# Side-chain swaps in a nanobody against a Roseibium cupin

The target is a cupin domain-containing protein from Roseibium.

Target sequence: MKLSDLLVDPAKLGSFSPPRHAKTLNHRLWPRHENPSDIEVIHGFLGHGGGADPHFHAVSDQMVYMLSGELKIFGIEDSVVMHPGQFIFIPKGLEHRVEVVSHAGANIIVMYMPRLSEADILPAKNLQAAEF

Starting nanobody, numbered sequentially along the chain: QVQLVESGGGLVQAGGSLRLSCTASGYTIRNYMLAWYRQAPGKERELVAAITYTNSIGYADSVKGRFTISRDNTKNTVSLQMDSLKPEDTAVYYCNAVYVIARRLRRYEFWGQGTQVTVSS

Co-folded model of the target and the binder:
């Protein structure tokens, strides 16, 4: 098996934007097809003014590693701004919403354990959507 | 020691109703996300419904409008009211509870043993 067949370049992948997310462009790095892995790894770009509406996951835990730009993540009790090199674990059941605060947008690595289903992006009633 | 025990499964004709109940022992469910999953023969386990500790609720598309999840923290129970049952709802139904201790970055997850629901034509 050649290492070159295993190397993934996001620029050569198809992109997607999940439900309840605005101005996002994502590339699934792993898995690319059906495989036995219980982890999903995504390179995500979020444009300025974009983000994620209030939601939670019932099935998957989420992790985010910040590559560039700044994201604000809101929970029920507080909010944080993520800067490059920072990491957050967002367990299943934790309601959150996301805003891009950096002008040039934000790049992240998002991981889900297990792989996220679109049906597992569930609405949260206890957080308000962002306003201008 | 934490245990989840399901009850209320059984055989029912299509169009009928069942109410599943799951009782927790060894802890209070107040701060837990609670969920019902199901697994039909030859299929993967799938989420049916979830309720957060702040009472945000989500349903699988296949059960919206027919199933209702609720929790009773005083009885330490989570319930699933299942109405307008269809043969494709036939599965083993599992209760699930998740709790996180943020200071320790520690996630706890518990499962019941399952209860069979069978819907005949």
């Amino acid at each position: 098996m050649k290492l070159s067949d295993l190397l993934v370049d996001p620029a050569k992948l198809g992109s997607f934007s999940p439900p309840r997310h605005a101005k996002t462009l994502n590339h699934r790095l792993w898995p690319r097809h059906e495989n036995p892995s219980d982890i999903e790894v995504i390179h995500g770009f979020l444009g300025h003014g974009g983000g994620a509406d209030p939601h939670f996951h019932a099935v998957s835990d989420q992790m985010v590693y910040m590559l560039s730009g700044e994201l604000k993540i809101f929970g029920i009790e507080d909010s944080v701004v993520m800067h490059p090199g920072q990491f957050i674990f967002i367990p299943k059941g934790l309601e959150h919403r996301v805003e891009v605060v950096s002008h040039a947008g934000a790049n992240i690595i998002v991981m889900y354990m297990p792989r996220l289903s679109e049906a597992d992006i569930l609405p949260a009633k206890n957080l308000q959507a962002a306003e201008f | 020691q934490v245990q989840l025990v399901e009850s209320g499964g059984g055989l029912v004709q299509a169009g009928g109703s069942l109410r599943l109940s799951c009782t927790a022992s060894g802890y209070t469910i107040r701060n837990y996300m609670l969920a019902w999953y199901r697994q039909a023969p030859g299929k993967e386990r799938e989420l049916v419904a979830a309720i957060t500790y702040t009472n945000s609720i989500g349903y699988a598309d296949s059960v919206k409008g027919r199933f209702t999840i609720s929790r009773d923290n005083t009885k330490n129970t989570v319930s699933l009211q299942m109405d307008s049952l269809k043969p494709e709802d036939t599965a083993v139904y599992y209760c699930n509870a998740v709790y996180v201790i943020a200071r320790r970055l520690r996630r706890y997850e518990f499962w019941g043993q399952g209860t069979q629901v069978t819907v005949s034509s």

All structures and binding effects here are computed, not observed.

## Design 1

The starting nanobody is our reference until a design outranks it. We swap A to Y at position 50 and I to R at 57, both in CDR2. A50 grazes target F56 and A58, and I57 grazes target F56 and P123.

The model says these swaps greatly weaken the interface. No reliable pose emerges; tyrosine may be too large for alanine's space, though arginine could also be responsible.

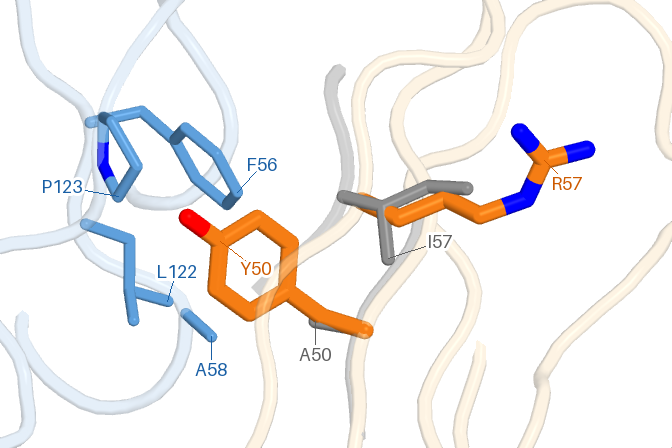
A50Y and I57R overlaid on the reference pose near target F56, A58 and P123, with old side chains gray, new ones orange and target residues blue. The close-ups each come from a single predicted structure, whose polar contacts are dashed; the description keeps to bonds found in a majority of the models.

## Design 2

We swap T to N at position 52 and G to I at 58, both in CDR2. T52 rests against target F56 and hydrogen-bonds to E95, while G58 brushes target F56 and L122.

The binder is predicted to bind far worse, and finds no dependable placement. Asparagine may not reproduce threonine's fit, or isoleucine may crowd its neighbors.

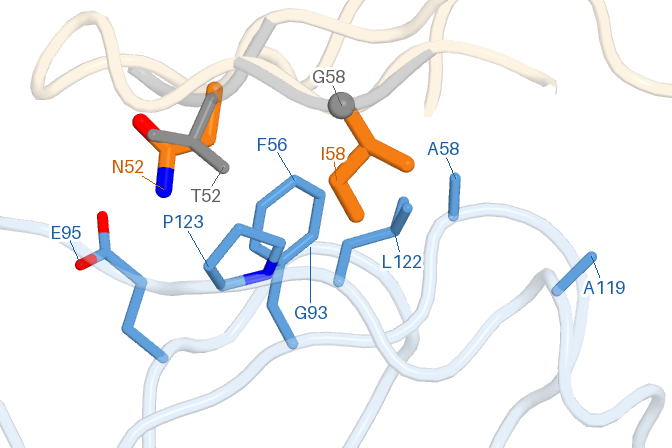
T52N and G58I overlaid on the reference pose near target F56, E95 and L122.

## Design 3

We swap M to S at position 33, in CDR1, and S to A at 56, in CDR2. M33 lies against target F56, A58, K92 and G93. S56 touches target F56 and hydrogen-bonds to E95, N126 and the K125 backbone.

Computed binding falls far below the reference, with no trustworthy pose. Losing methionine's nonpolar reach and serine's hydroxyl plausibly undermines both packing and hydrogen bonding.

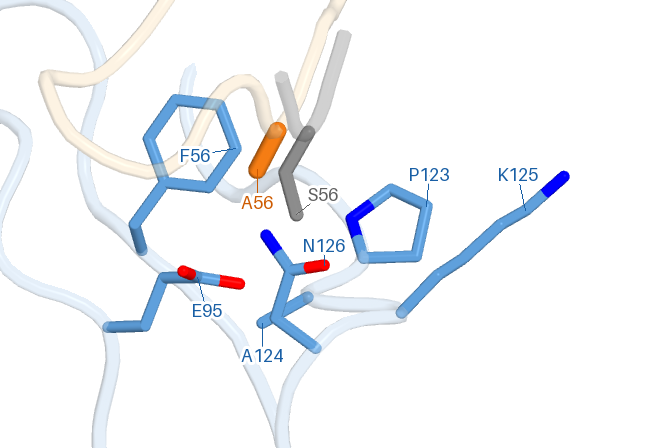
S56A beside target F56, E95, K125 and N126.

## Design 4

We swap S to G at position 56, in that hydrogen-bond network, and R to Y at 107, in CDR3. R107 forms a salt bridge with target D61 but sits near the like-charged K92.

The model calls the interface much weaker. Y107 hydrogen-bonds to target D61 and K92 and touches F89, but G56 only skims the target. Binder T52 and N55 also lose hydrogen bonds, suggesting that serine steadies the surrounding loop.

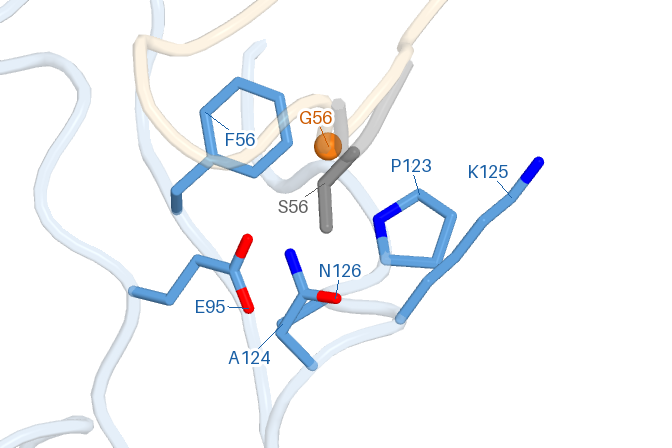
S56G near target F56, E95 and N126.

## Design 5

We swap N to H at position 55 and G to I at 58. N55 makes a backbone hydrogen bond to target K125, and G58 lies lightly against target F56 and L122.

This binder is expected to bind far worse. I58 presses on target F56 and L122, while H55 has no lasting contact. Binder Y37 trades its bond to target A58 for one to K92, and binder T52 loses its bond to E95. Added bulk may shift the binder.

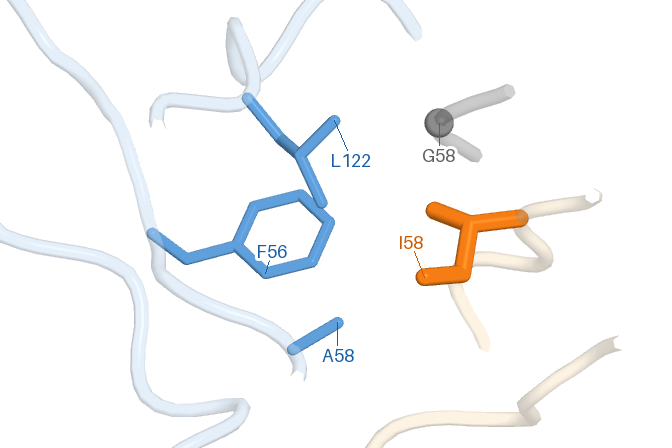
G58I beside target F56, A58 and L122.

## Design 6

We swap V to H at position 98 and I to D at 101, both in CDR3. V98 leans on target K92, and I101 has no consistent target contact.

Predicted binding improves, and this becomes the reference. H98 still leans on target K92, D101 makes no stable contact, and binder R107 loses packing against D61 but keeps the salt bridge. The contacts do not explain the gain.

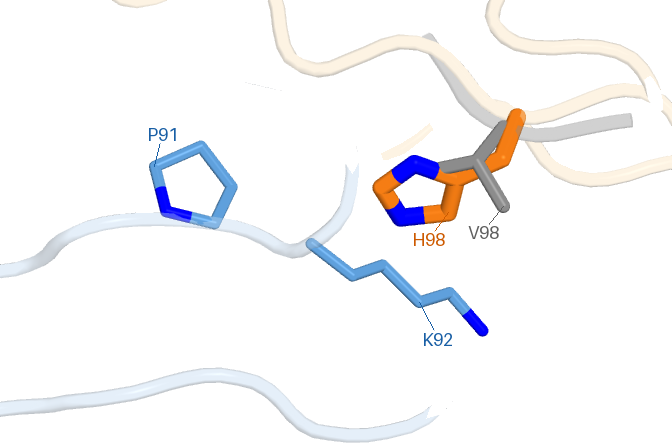
V98H beside target P91 and K92.

## Design 7

We swap M to G at position 33 and S to D at 56. M33 still spans target F56, A58, K92 and G93, and S56 still bonds to target E95, K125 and N126.

The model reports a greatly weakened interface and no convincing pose. Glycine probably leaves a gap, and aspartate may repel target E95.

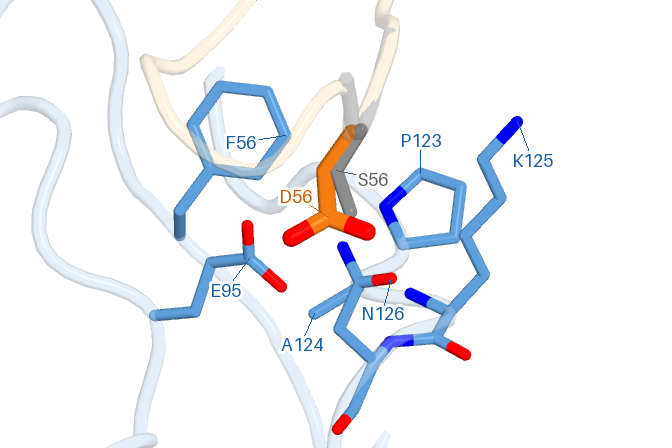
S56D overlaid on the reference pose near target E95, K125 and N126.

## Design 8

We swap S to W at position 56, beside target E95 and N126, and R to L at 107, which pairs with target D61.

The binder is predicted to bind much worse and has no settled pose. Tryptophan likely overfills serine's site, and leucine cannot form a salt bridge.

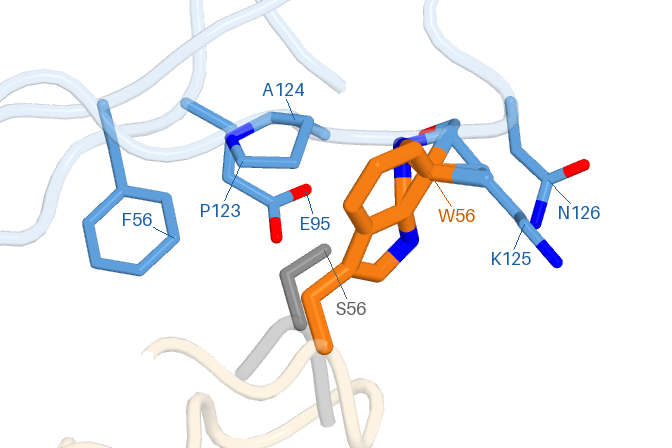
S56W near target F56, E95 and N126.

## Design 9

We swap Y to N at position 53 and T to Y at 54, in CDR2. Y53 grazes target I76 and E77. T54 hydrogen-bonds to target E95 and N126, including a backbone bond to N126.

Computed binding is stronger, making this the new reference. N53 has no persistent contact. Y54 keeps the backbone bond, lies against target I76 and hydrogen-bonds to E77. Its long ring and hydroxyl plausibly suit this nonpolar and acidic pair, although N53 may contribute.

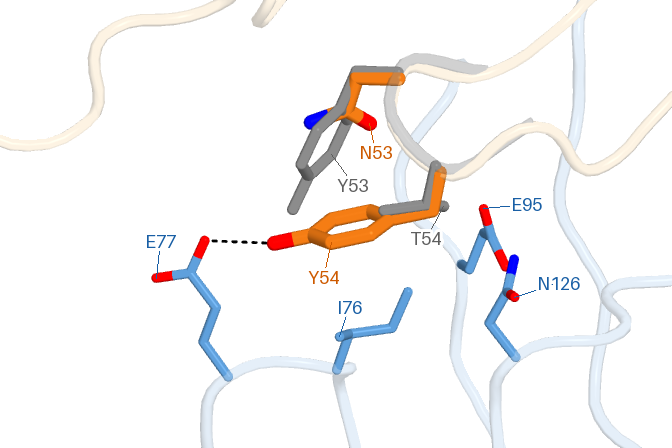
T54Y and Y53N near target I76, E77, E95 and N126.

## Design 10

We swap S to E at position 56, which bonds to target E95, K125 and N126, and I to Y at 57, which skims target F56 and P123.

The model says the interface weakens sharply. Y57 only grazes target F56. E56 contacts the target broadly and bonds to K125 and N126, but no longer to E95, and binder N55 loses its backbone bond. A carboxylate pressed against target E95 is probably costly.

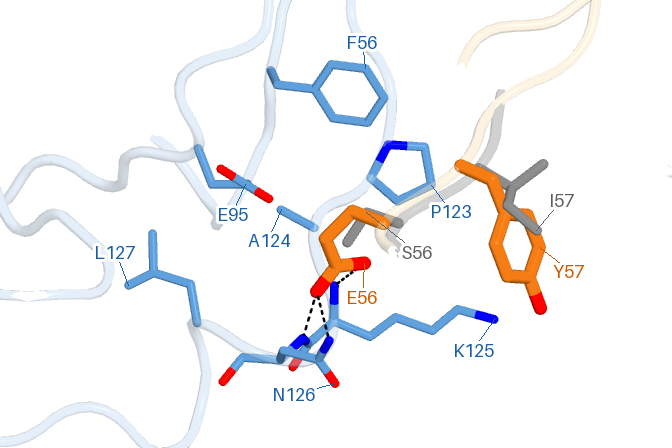
S56E and I57Y near target F56, E95, K125 and N126.

## Design 11

We swap Y to V at position 54, which engages target I76, E77 and N126, and E to W at 109, a CDR3 residue salt-bridged to target K92.

The binder is expected to bind far worse. V54 retains target I76 and N126 but not E77, and W109 merely brushes K92. Binder T52 also loses target E95, and M33 loses F56. The missing polar pairings may loosen the interface.

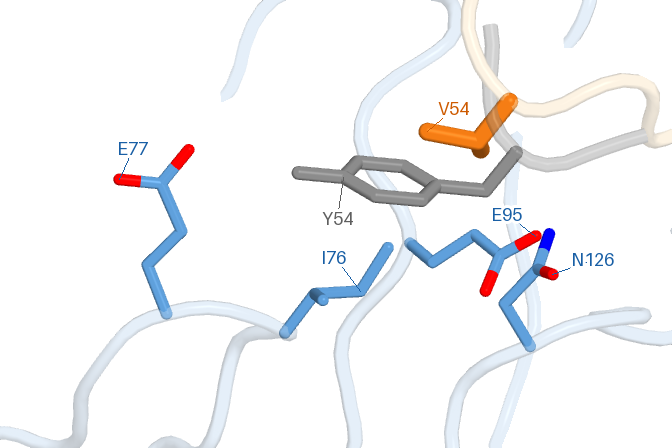
Y54V near target I76, E77 and N126.

## Design 12

We swap A to L at position 50, now nestled against target F56, and E to Y at 109, the partner of target K92.

Predicted binding drops far below the reference. As with tyrosine at 50, no reliable pose appears, hinting at limited room, though the lost charge at 109 may also matter.

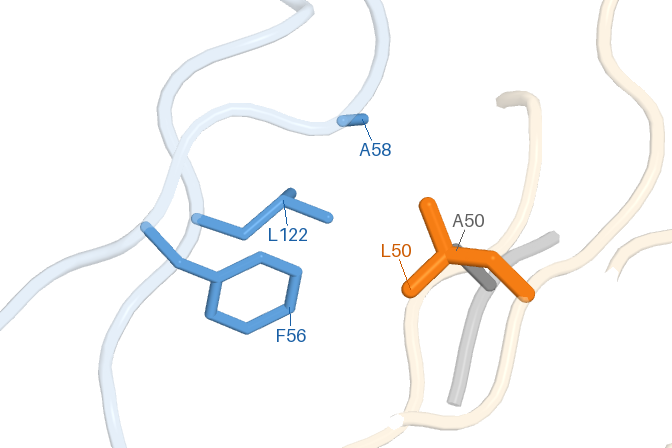
A50L beside target F56, A58 and L122.

## Design 13

We swap G to M at position 58, near target F56 and L122, and R to K at 107, opposite target D61.

The model finds the interface much weaker. K107 preserves the salt bridge, and M58 contacts target A58 and L122. Binder M33 loses target F56, and T52 loses E95, as it did with isoleucine at 58 in design 5. Bulk here may displace CDR2.

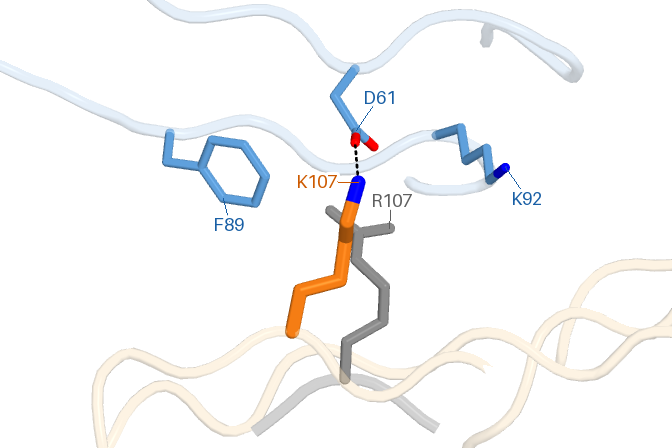
R107K near target D61, F89 and K92.

## Design 14

We swap S to F at position 56, amid target E95, K125 and N126, and I to M at 57, which grazes target F56 and P123.

The binder is predicted to bind far worse. M57 keeps those light contacts. The new phenylalanine touches target I76, E95, A124 and N126, but binder Y54 and N55 lose their backbone bonds. Packing apparently cannot replace the polar network.

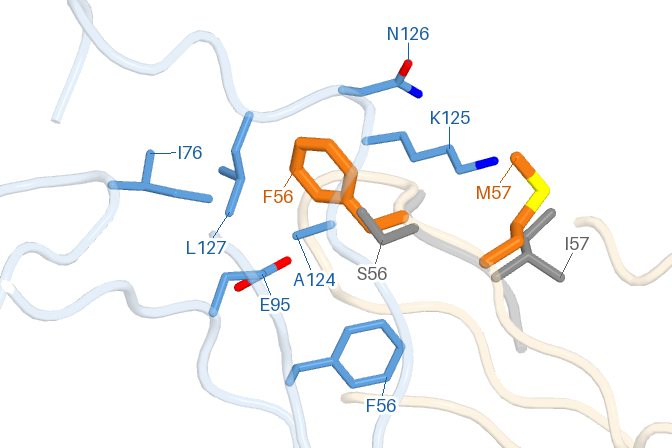
S56F and I57M near target F56, I76, E95 and N126.

## Design 15

We swap Y to S at position 54, which engages target I76, E77 and N126, and R to Y at 107, the partner of target D61.

Computed binding is weaker than the reference. S54 keeps target I76 and N126 but misses E77, while Y107 hydrogen-bonds to D61 and K92. Binder N55 and S56 lose their bonds to target K125. Neutral tyrosine may not make up for these losses and the salt bridge.

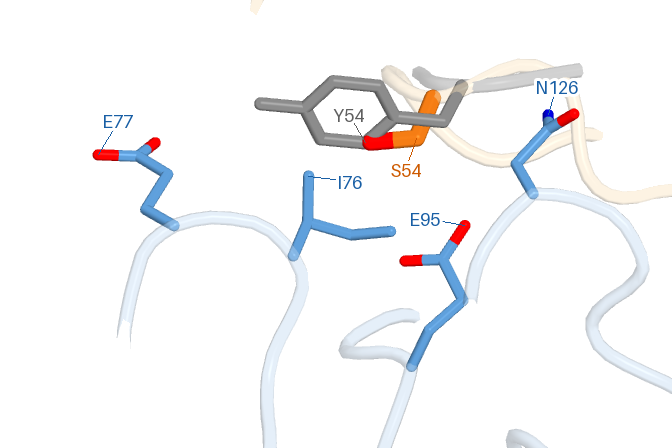
Y54S near target I76, E77 and N126.

## What the predictions favor

Design 9 is the best overall, carrying Y53N, T54Y, V98H and I101D. It is predicted to bind far better than the start, with moderate confidence in its interface.

Final sequence: QVQLVESGGGLVQAGGSLRLSCTASGYTIRNYMLAWYRQAPGKERELVAAITNYNSIGYADSVKGRFTISRDNTKNTVSLQMDSLKPEDTAVYYCNAHYVDARRLRRYEFWGQGTQVTVSS

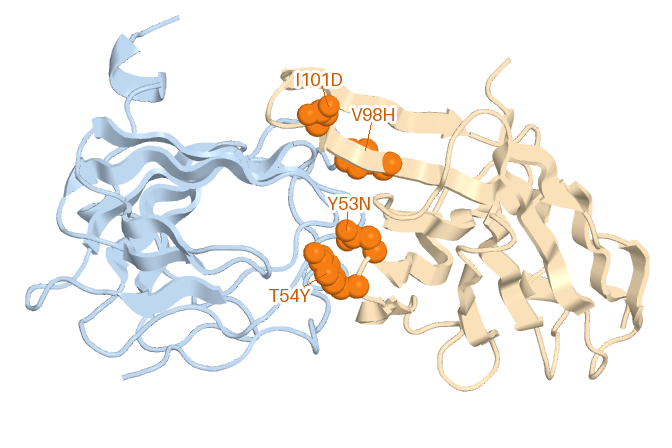
The final complex, with the target pale blue, the binder pale orange and side chains changed from the start as orange spheres.

Because swaps come in pairs, preferences at single positions remain inferences. The predictions favor a compact, polar CDR2: binder T52 bonding to target E95, N55 to K125, and the small hydroxyl-bearing S56 linking E95, K125 and N126. Tyrosine at 54 extends this patch to target I76 and E77.

Nonpolar packing comes from binder M33 and A50 against target F56, L47 against A58 and V59, and V100 against F89 and P91. In CDR3, the favored design sets R107 opposite target D61, with E109 and H98 at K92.

The predictions argue against enlarging binder positions 50 or 58, shrinking M33, replacing S56 or removing the charges at 107 and 109. Extra contacts are not favored when they cost the CDR2 hydrogen bonds.